# Mutating a minibinder against a Bradyrhizobium tetratricopeptide repeat protein

The target is a tetratricopeptide repeat protein from Bradyrhizobium, or possibly one domain of it.

Target sequence: MEILDRILELDDDRKNQLQYRGAKAVQYFMIADTQTAEQQLGEIIGFVRQTEADERLDGYEKHLYGGLLQLLGSMKRDKSMLKESALQFHALLLEDPWPKSGRAAIQRELGDSYRYADEWNQAEMAYRQAIALGGSDLDKVHVAGCLLYSKKIDAAATEIDP

Starting binder: MSELEKKRDELKKLFDEIVKNIKKRKDEDSPIYNRMLWFFENSFNNLMNAVDKLADADDDDDSDDTDKKYEILLDKLSELIEIYKKILKFLKQ

A model of the two together, with the target as the first chain:
Amino acid sequence: MEILDRILELDDDRKNQLQYRGAKAVQYFMIADTQTAEQQLGEIIGFVRQTEADERLDGYEKHLYGGLLQLLGSMKRDKSMLKESALQFHALLLEDPWPKSGRAAIQRELGDSYRYADEWNQAEMAYRQAIALGGSDLDKVHVAGCLLYSKKIDAAATEIDP
Amino acid sequence: MSELEKKRDELKKLFDEIVKNIKKRKDEDSPIYNRMLWFFENSFNNLMNAVDKLADADDDDDSDDTDKKYEILLDKLSELIEIYKKILKFLKQ
């Protein structure tokens, strides 16, 4: 019974719906059916918005939902949706305990959502937090990019030249 | 080798080929591409863990529920094998 419920596409468990429908949307995107992929992503995002009024998202759901918003927002170049994604990742960082490496990854995801939304100052701050938590050289490259686009050229040169 | 293990191995081979072909294109920094690959890999790994857990548990439990679980998982793996074949064909064009 339990495995059958997980396999059925109509399972009402929000976590299973996010995982299953997210994976299906990505499969459509992989075969260049971007219209179907966008439709599928929009439907699961609508499902989350509708059910959030009755039951608050937990941390796992915030992470998945923020990722789906980032994907659809990037596909549609929808800055409002990308900022909504950033709000989910920010709330995740404030409300749930995370190990240091997990927090670094979430900070990077937050930075990505802001960067794709052209929110360069907020993106810079998120990537700097990822660096402070043991981030990578890629995080430093992202900081330099954010400074360049916000016209902080002198500061950007300092970040690139280790 | 059980039918479940045969389908698991076939799906694994297809997964590896899809990832290989996607990574040939991953030199570009693309948020869509990076998030797509993350969902694909995470979804596959979760499925493989579920298959492995069911296979291990089935050695200890020979019930009607276990047989039903096997049939459901076989059907899911068969469906995914066909989907992965379509994805791989598209990526190789």

Every structure and outcome here comes from computational prediction, and none from an experiment.

Mutant 1. P31W is predicted to make the binder bind the target worse. In the reference, which for now is the starting binder, this helix 2 proline rests against the target's S74 and Y116. With tryptophan, no reliable bound structure emerges. The large indole may not fit where the compact proline ring does, and we keep P31.

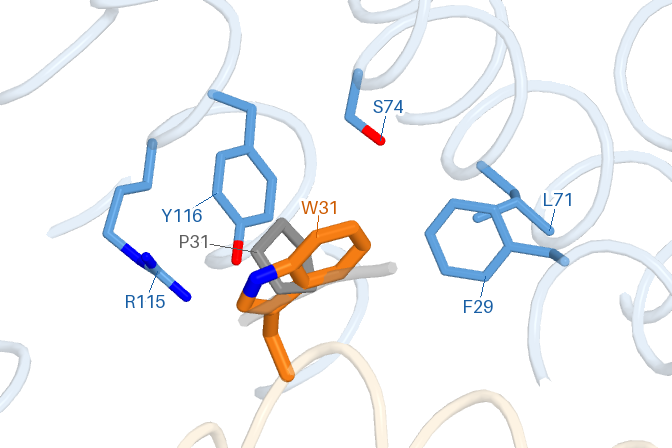
P31W beside the target's F29, L71, S74, R115 and Y116, with the old side chain gray, the new one orange and target residues blue. In every panel, a dashed line is a polar contact in that particular model; the text follows the consensus of the predictions, so the two can differ.

Mutant 2. E28D leaves predicted affinity about as it is. Neither acid makes a lasting target contact from this loop position, so shortening the side chain while keeping its charge probably matters little. Binder I83 now touches the target's Q27 more clearly, but the reference stands.

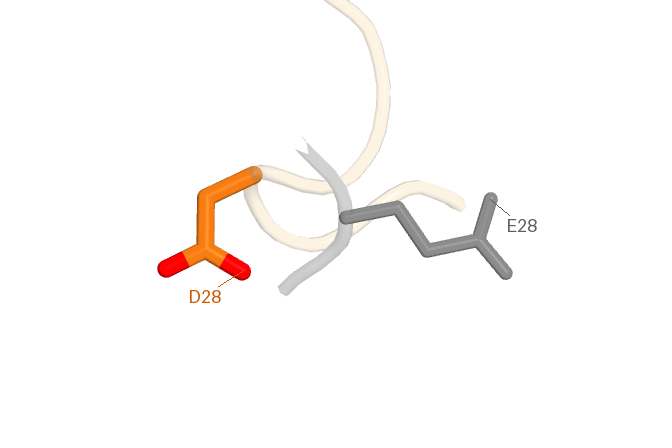
E28D, with no target residue near enough to draw.

Mutant 3. If you make I83M, predicted binding goes up. On helix 3, isoleucine only grazes the target's Q27, whereas methionine packs against it, plausibly because its unbranched chain reaches farther. The binder also shifts: its L47 meets target I7, and its P31 leaves target S74. This mutant becomes the reference.

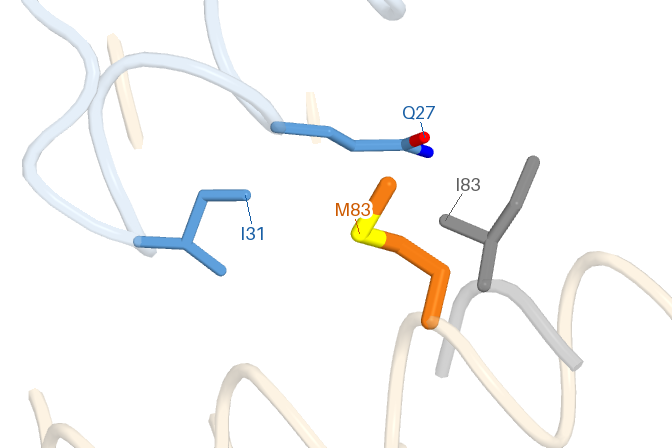
I83M with the target's Q27 and I31.

Mutant 4. When it comes to F40G, predicted binding gets far worse. The helix 2 phenylalanine lies against the target's M30, and with glycine the complex cannot be modelled with confidence. Losing the ring likely leaves a hydrophobic gap, and glycine may also loosen the helix. F40 stays.

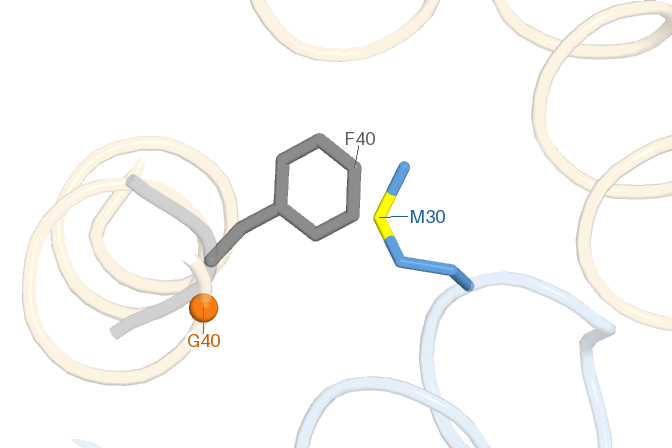
F40G with the target's M30.

Mutant 5. Introducing N42L/Y84H sharply decreases predicted affinity. On helix 2, N42 brushes the target's Q19 and Y60, and leucine brushes Y60 and L64 instead. On helix 3, histidine loses the faint contact Y84 has with target Q27. Elsewhere, binder L47 leaves target I7, while binder N46 gains a hydrogen bond to target Q19. These modest changes do not explain so large a drop, and neither mutation can be singled out. Both are discarded.

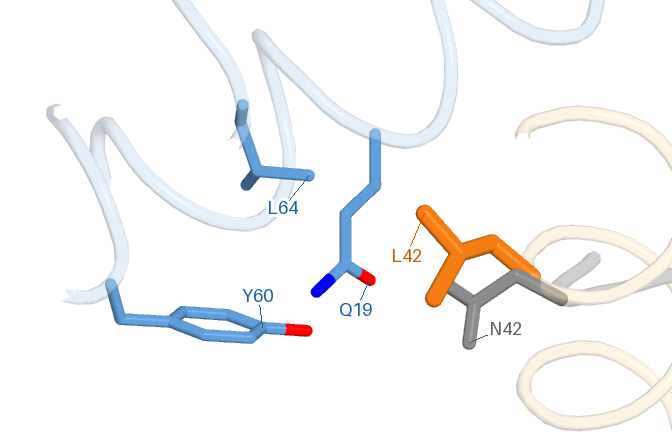
N42L with the target's Q19, Y60 and L64.

Mutant 6. Swap in R35G and you get a much weaker predicted binder. This helix 2 arginine packs against the target's G67 and L71, hydrogen-bonds to Q70 and forms a salt bridge with E109. Its long stalk and charged tip suit a site that is partly nonpolar and partly acidic. Glycine offers neither, which probably explains why no dependable complex is found. We retain R35.

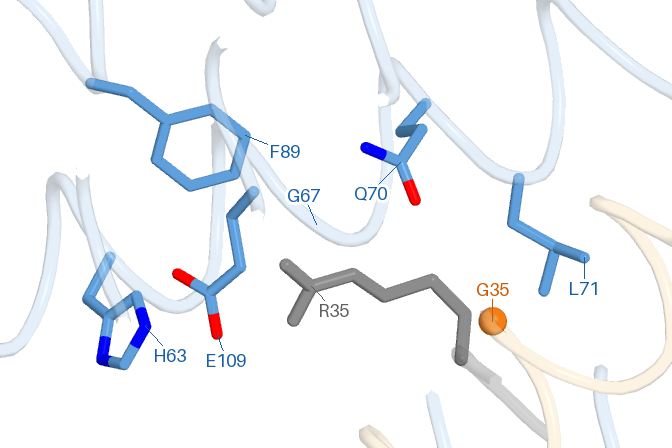
R35G among the target's G67, Q70, L71 and E109.

Mutant 7. I32Y makes the binder bind worse in the model. Both residues reach from helix 2 to the target's F29, L71, S74 and M75, so the contacts alone give no explanation. Perhaps this largely hydrophobic patch accommodates isoleucine more easily than a larger ring bearing a hydroxyl. The reference is unchanged.

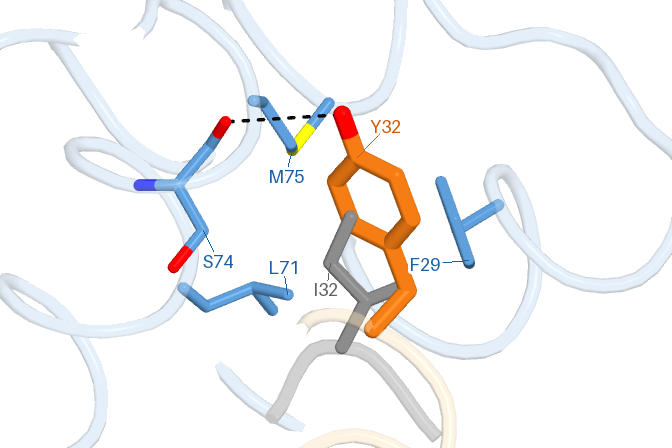
I32Y against the target's F29, L71, S74 and M75.

Mutant 8. I22T/F90W weakens predicted affinity. On helix 1, the smaller, more polar threonine nearly loses the contact I22 makes with the target's M30. On helix 3, F90 covers target I31 and A32, but tryptophan keeps only I31. Binder L47 also leaves target I7, although binder N46 engages target Q19. Poorer nonpolar packing at either mutated site could be responsible, and we keep neither change.

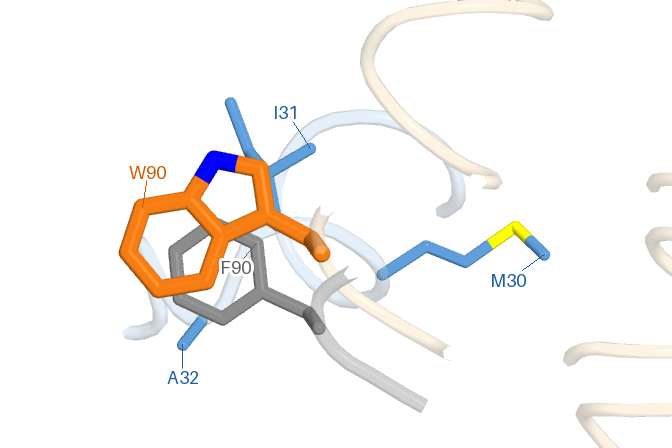
F90W with the target's M30, I31 and A32.

Mutant 9. If you make K53Y, binding is expected to go up. The helix 2 lysine touches the target's I3, while tyrosine covers both I3 and L4, its broad ring plausibly making a better partner for these aliphatic side chains. Binder L54 and K69 also gain contacts, with target L4 and L10 respectively. This is the new reference.

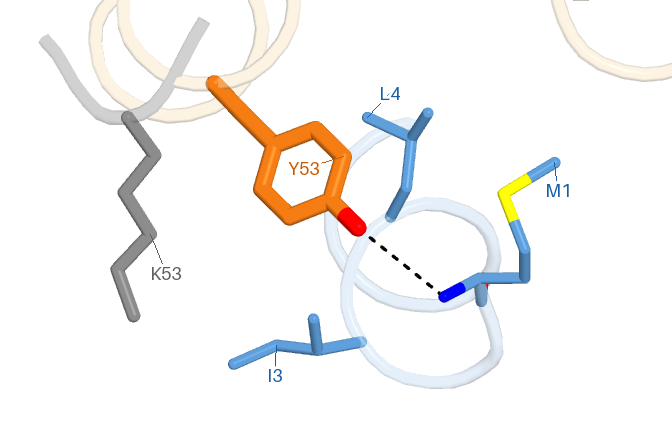
K53Y with the target's M1, I3 and L4.

Mutant 10. As for I87M, predicted binding gets far worse. Either residue packs from helix 3 against the target's Q27, M30 and I31. The losses appear elsewhere: binder P31, F40 and K76 lose target Q70, M30 and L8, respectively. The rigid, branched isoleucine may help seat the helices, so the exchange that helps at position 83 does not transfer here. I87 remains.

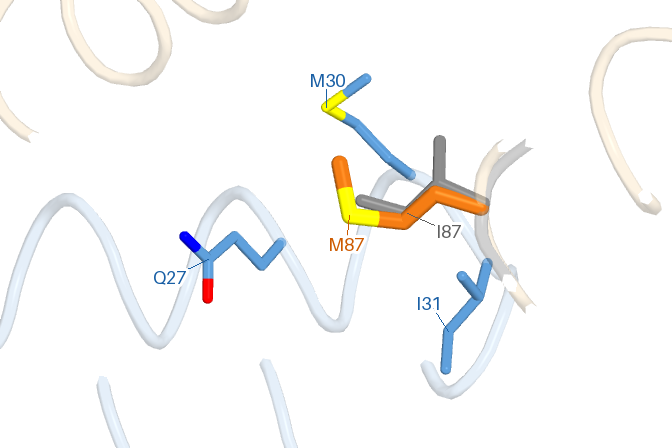
I87M with the target's Q27, M30 and I31.

Mutant 11. Introducing L54E decreases computed affinity. Leucine on helix 2 packs against the target's L4, whereas glutamate finds no stable partner, as one might expect of a charge beside a hydrophobic side chain. Binder K69 and L73 also lose their contacts with target L10 and L8. We keep leucine.

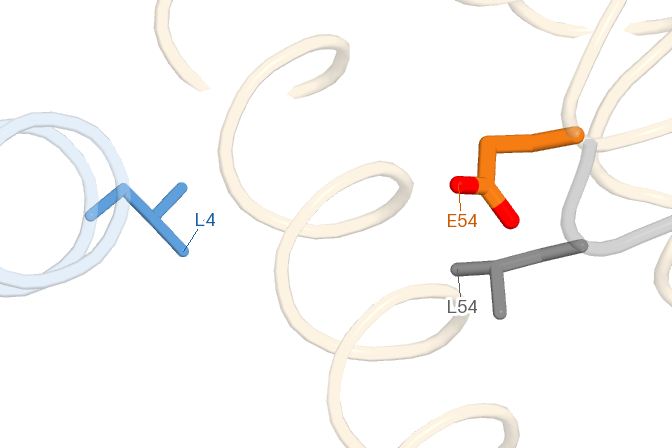
L54E beside the target's L4.

Mutant 12. Swap in P31I/S43G/L80N and the binder ends up stronger in the prediction. Isoleucine keeps the contacts proline now has with the target's Q70 and Y116, and adds D112. Position 43, also on helix 2, only skims target A23 before and after. On helix 3, asparagine turns leucine's marginal contact with target Q27 into a hydrogen bond between amides. Binder F40 gains target Q27 and binder M83 gains target Y28, while binder F39 loses target L64. Credit cannot be divided among the mutations, and all three enter the reference.

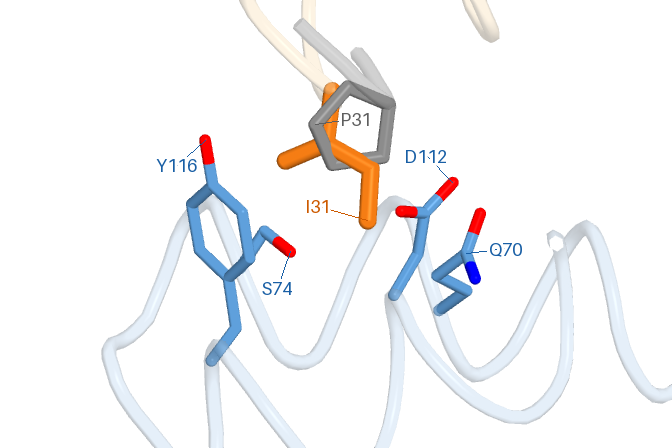
P31I with the target's Q70, S74, D112 and Y116.

Mutant 13. F40M is predicted to make the binder bind far worse. Phenylalanine packs against the target's Q27 and M30, and methionine against V26 and M30. The replacement is still hydrophobic and still in contact, which suggests that the size and flat shape of the ring matter. F40 is retained.

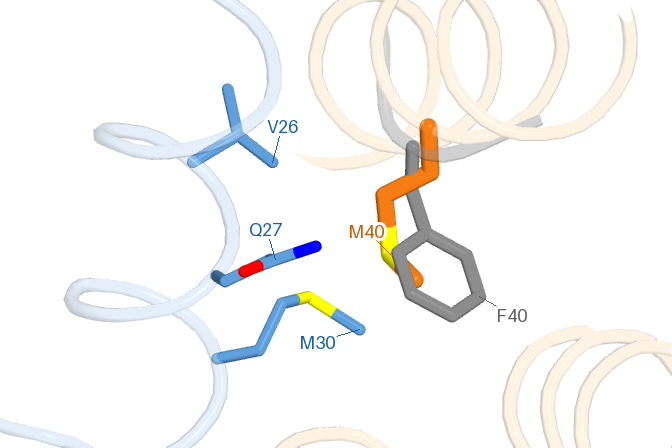
F40M with the target's V26, Q27 and M30.

Mutant 14. F40I/I72M/K86R greatly weakens predicted affinity. Like methionine, isoleucine at position 40 trades the target's Q27 for V26. On helix 3, M72 adds target L10 to the existing L8 contact, and R86 packs against target I31, which lysine hardly reaches. Added contacts thus need not mean a better design. Given mutants 4 and 13, loss of the ring is the likeliest cause, though it is not isolated here. None is adopted.

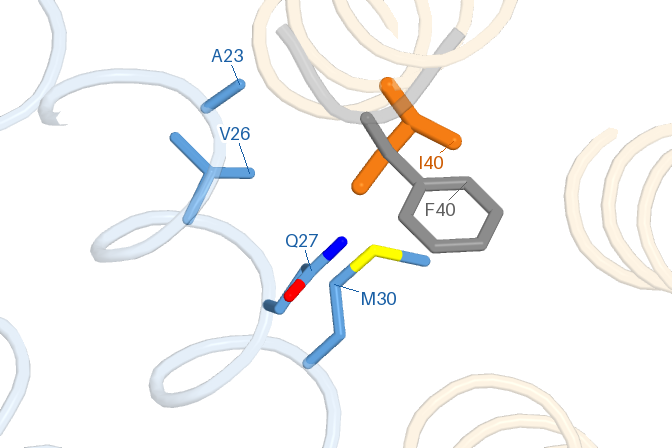
F40I with the target's A23, V26, Q27 and M30.

Mutant 15. If you make I31M, predicted binding stays about level. Methionine touches the same target residues as isoleucine: Q70, D112 and Y116. Binder F39 regains target L64, while binder R35 loses target L71. This site seems to accept medium-sized nonpolar side chains, in contrast to the tryptophan of mutant 1. The reference keeps isoleucine.

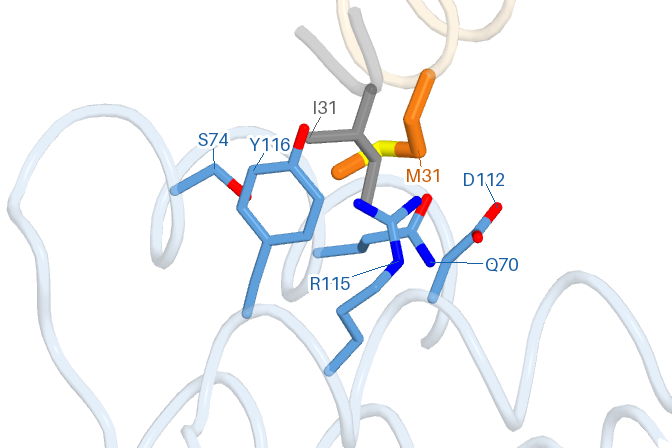
I31M with the target's Q70, D112 and Y116.

Mutant 16. When it comes to N46V/Y53R, predicted binding gets better. On helix 2, valine gives up asparagine's contact with target I7 and hydrogen bond to target Q19, and packs against target N16. Arginine leaves tyrosine's partners, target M1 and L4, for a salt bridge with target D11. Binder E79 pairs with target K24, while binder L54 loses target L4 and binder K69 loses its salt bridge to target D5. The new charge pairs may outweigh the losses, but neither mutation is tested alone. Both join the reference.

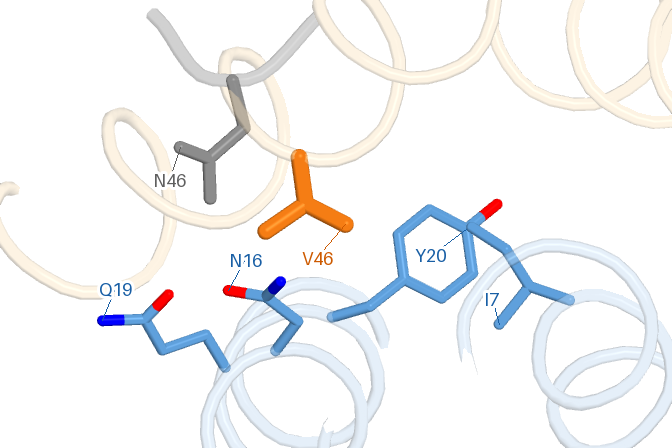
N46V with the target's I7, N16, Q19 and Y20.

Mutant 17. Introducing M36A/L73V leaves predicted affinity essentially unchanged. On helix 2, alanine keeps methionine's contacts with the target's V26 and F29 but loses M30. On helix 3, valine touches target L10 just as leucine does. New contacts, including binder Y33 against target F29, may compensate for the smaller side chains. The reference stands.

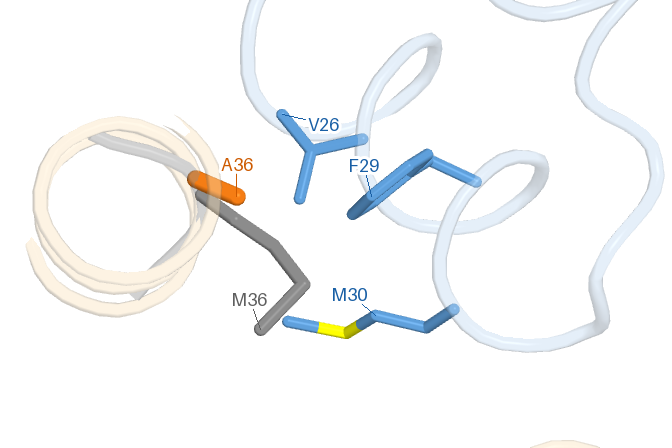
M36A with the target's V26, F29 and M30.

The best design overall is mutant 16, which differs from the start by P31I/S43G/N46V/K53R/L80N/I83M. It is predicted to bind far better than the starting binder, with a confidently modelled interface.

Final binder: MSELEKKRDELKKLFDEIVKNIKKRKDEDSIIYNRMLWFFENGFNVLMNAVDRLADADDDDDSDDTDKKYEILLDKLSENIEMYKKILKFLKQ

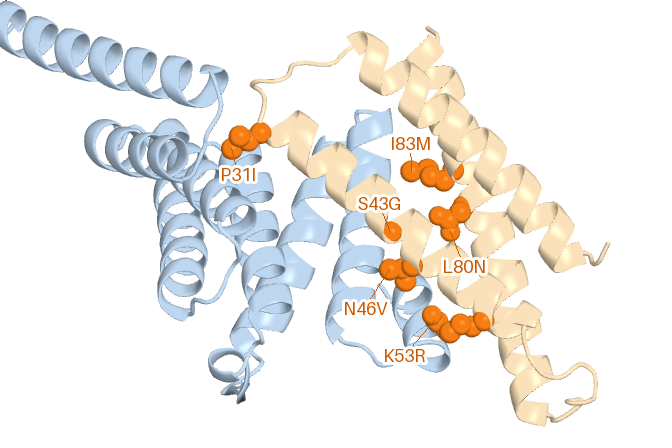
The final complex, with the target pale blue, the binder pale orange and side chains that differ from the start as orange spheres.

What does this target want from a binder? The predictions favor nonpolar packing across the target's V26 to A32 and around its L71 and M75. The binder supplies this with an aromatic ring at 40, branched isoleucines at 32 and 87, and a longer methionine at 83, supported by I22, M36, F39 and F90. Binder position 31 accepts isoleucine or methionine.

Around this core, the predictions favor complementary polar groups, most clearly binder R35 against target Q70 and E109. The best design also pairs binder D29, R53 and E79 with target R115, D11 and K24, and hydrogen-bonds binder N80 to target Y20 and Q27, although these contributions are not tested individually.

The predictions argue against removing the binder's R35 side chain or F40 ring, placing large aromatics at 31 or 32, using methionine at 87, or putting an acid at 54 where it faces target L4.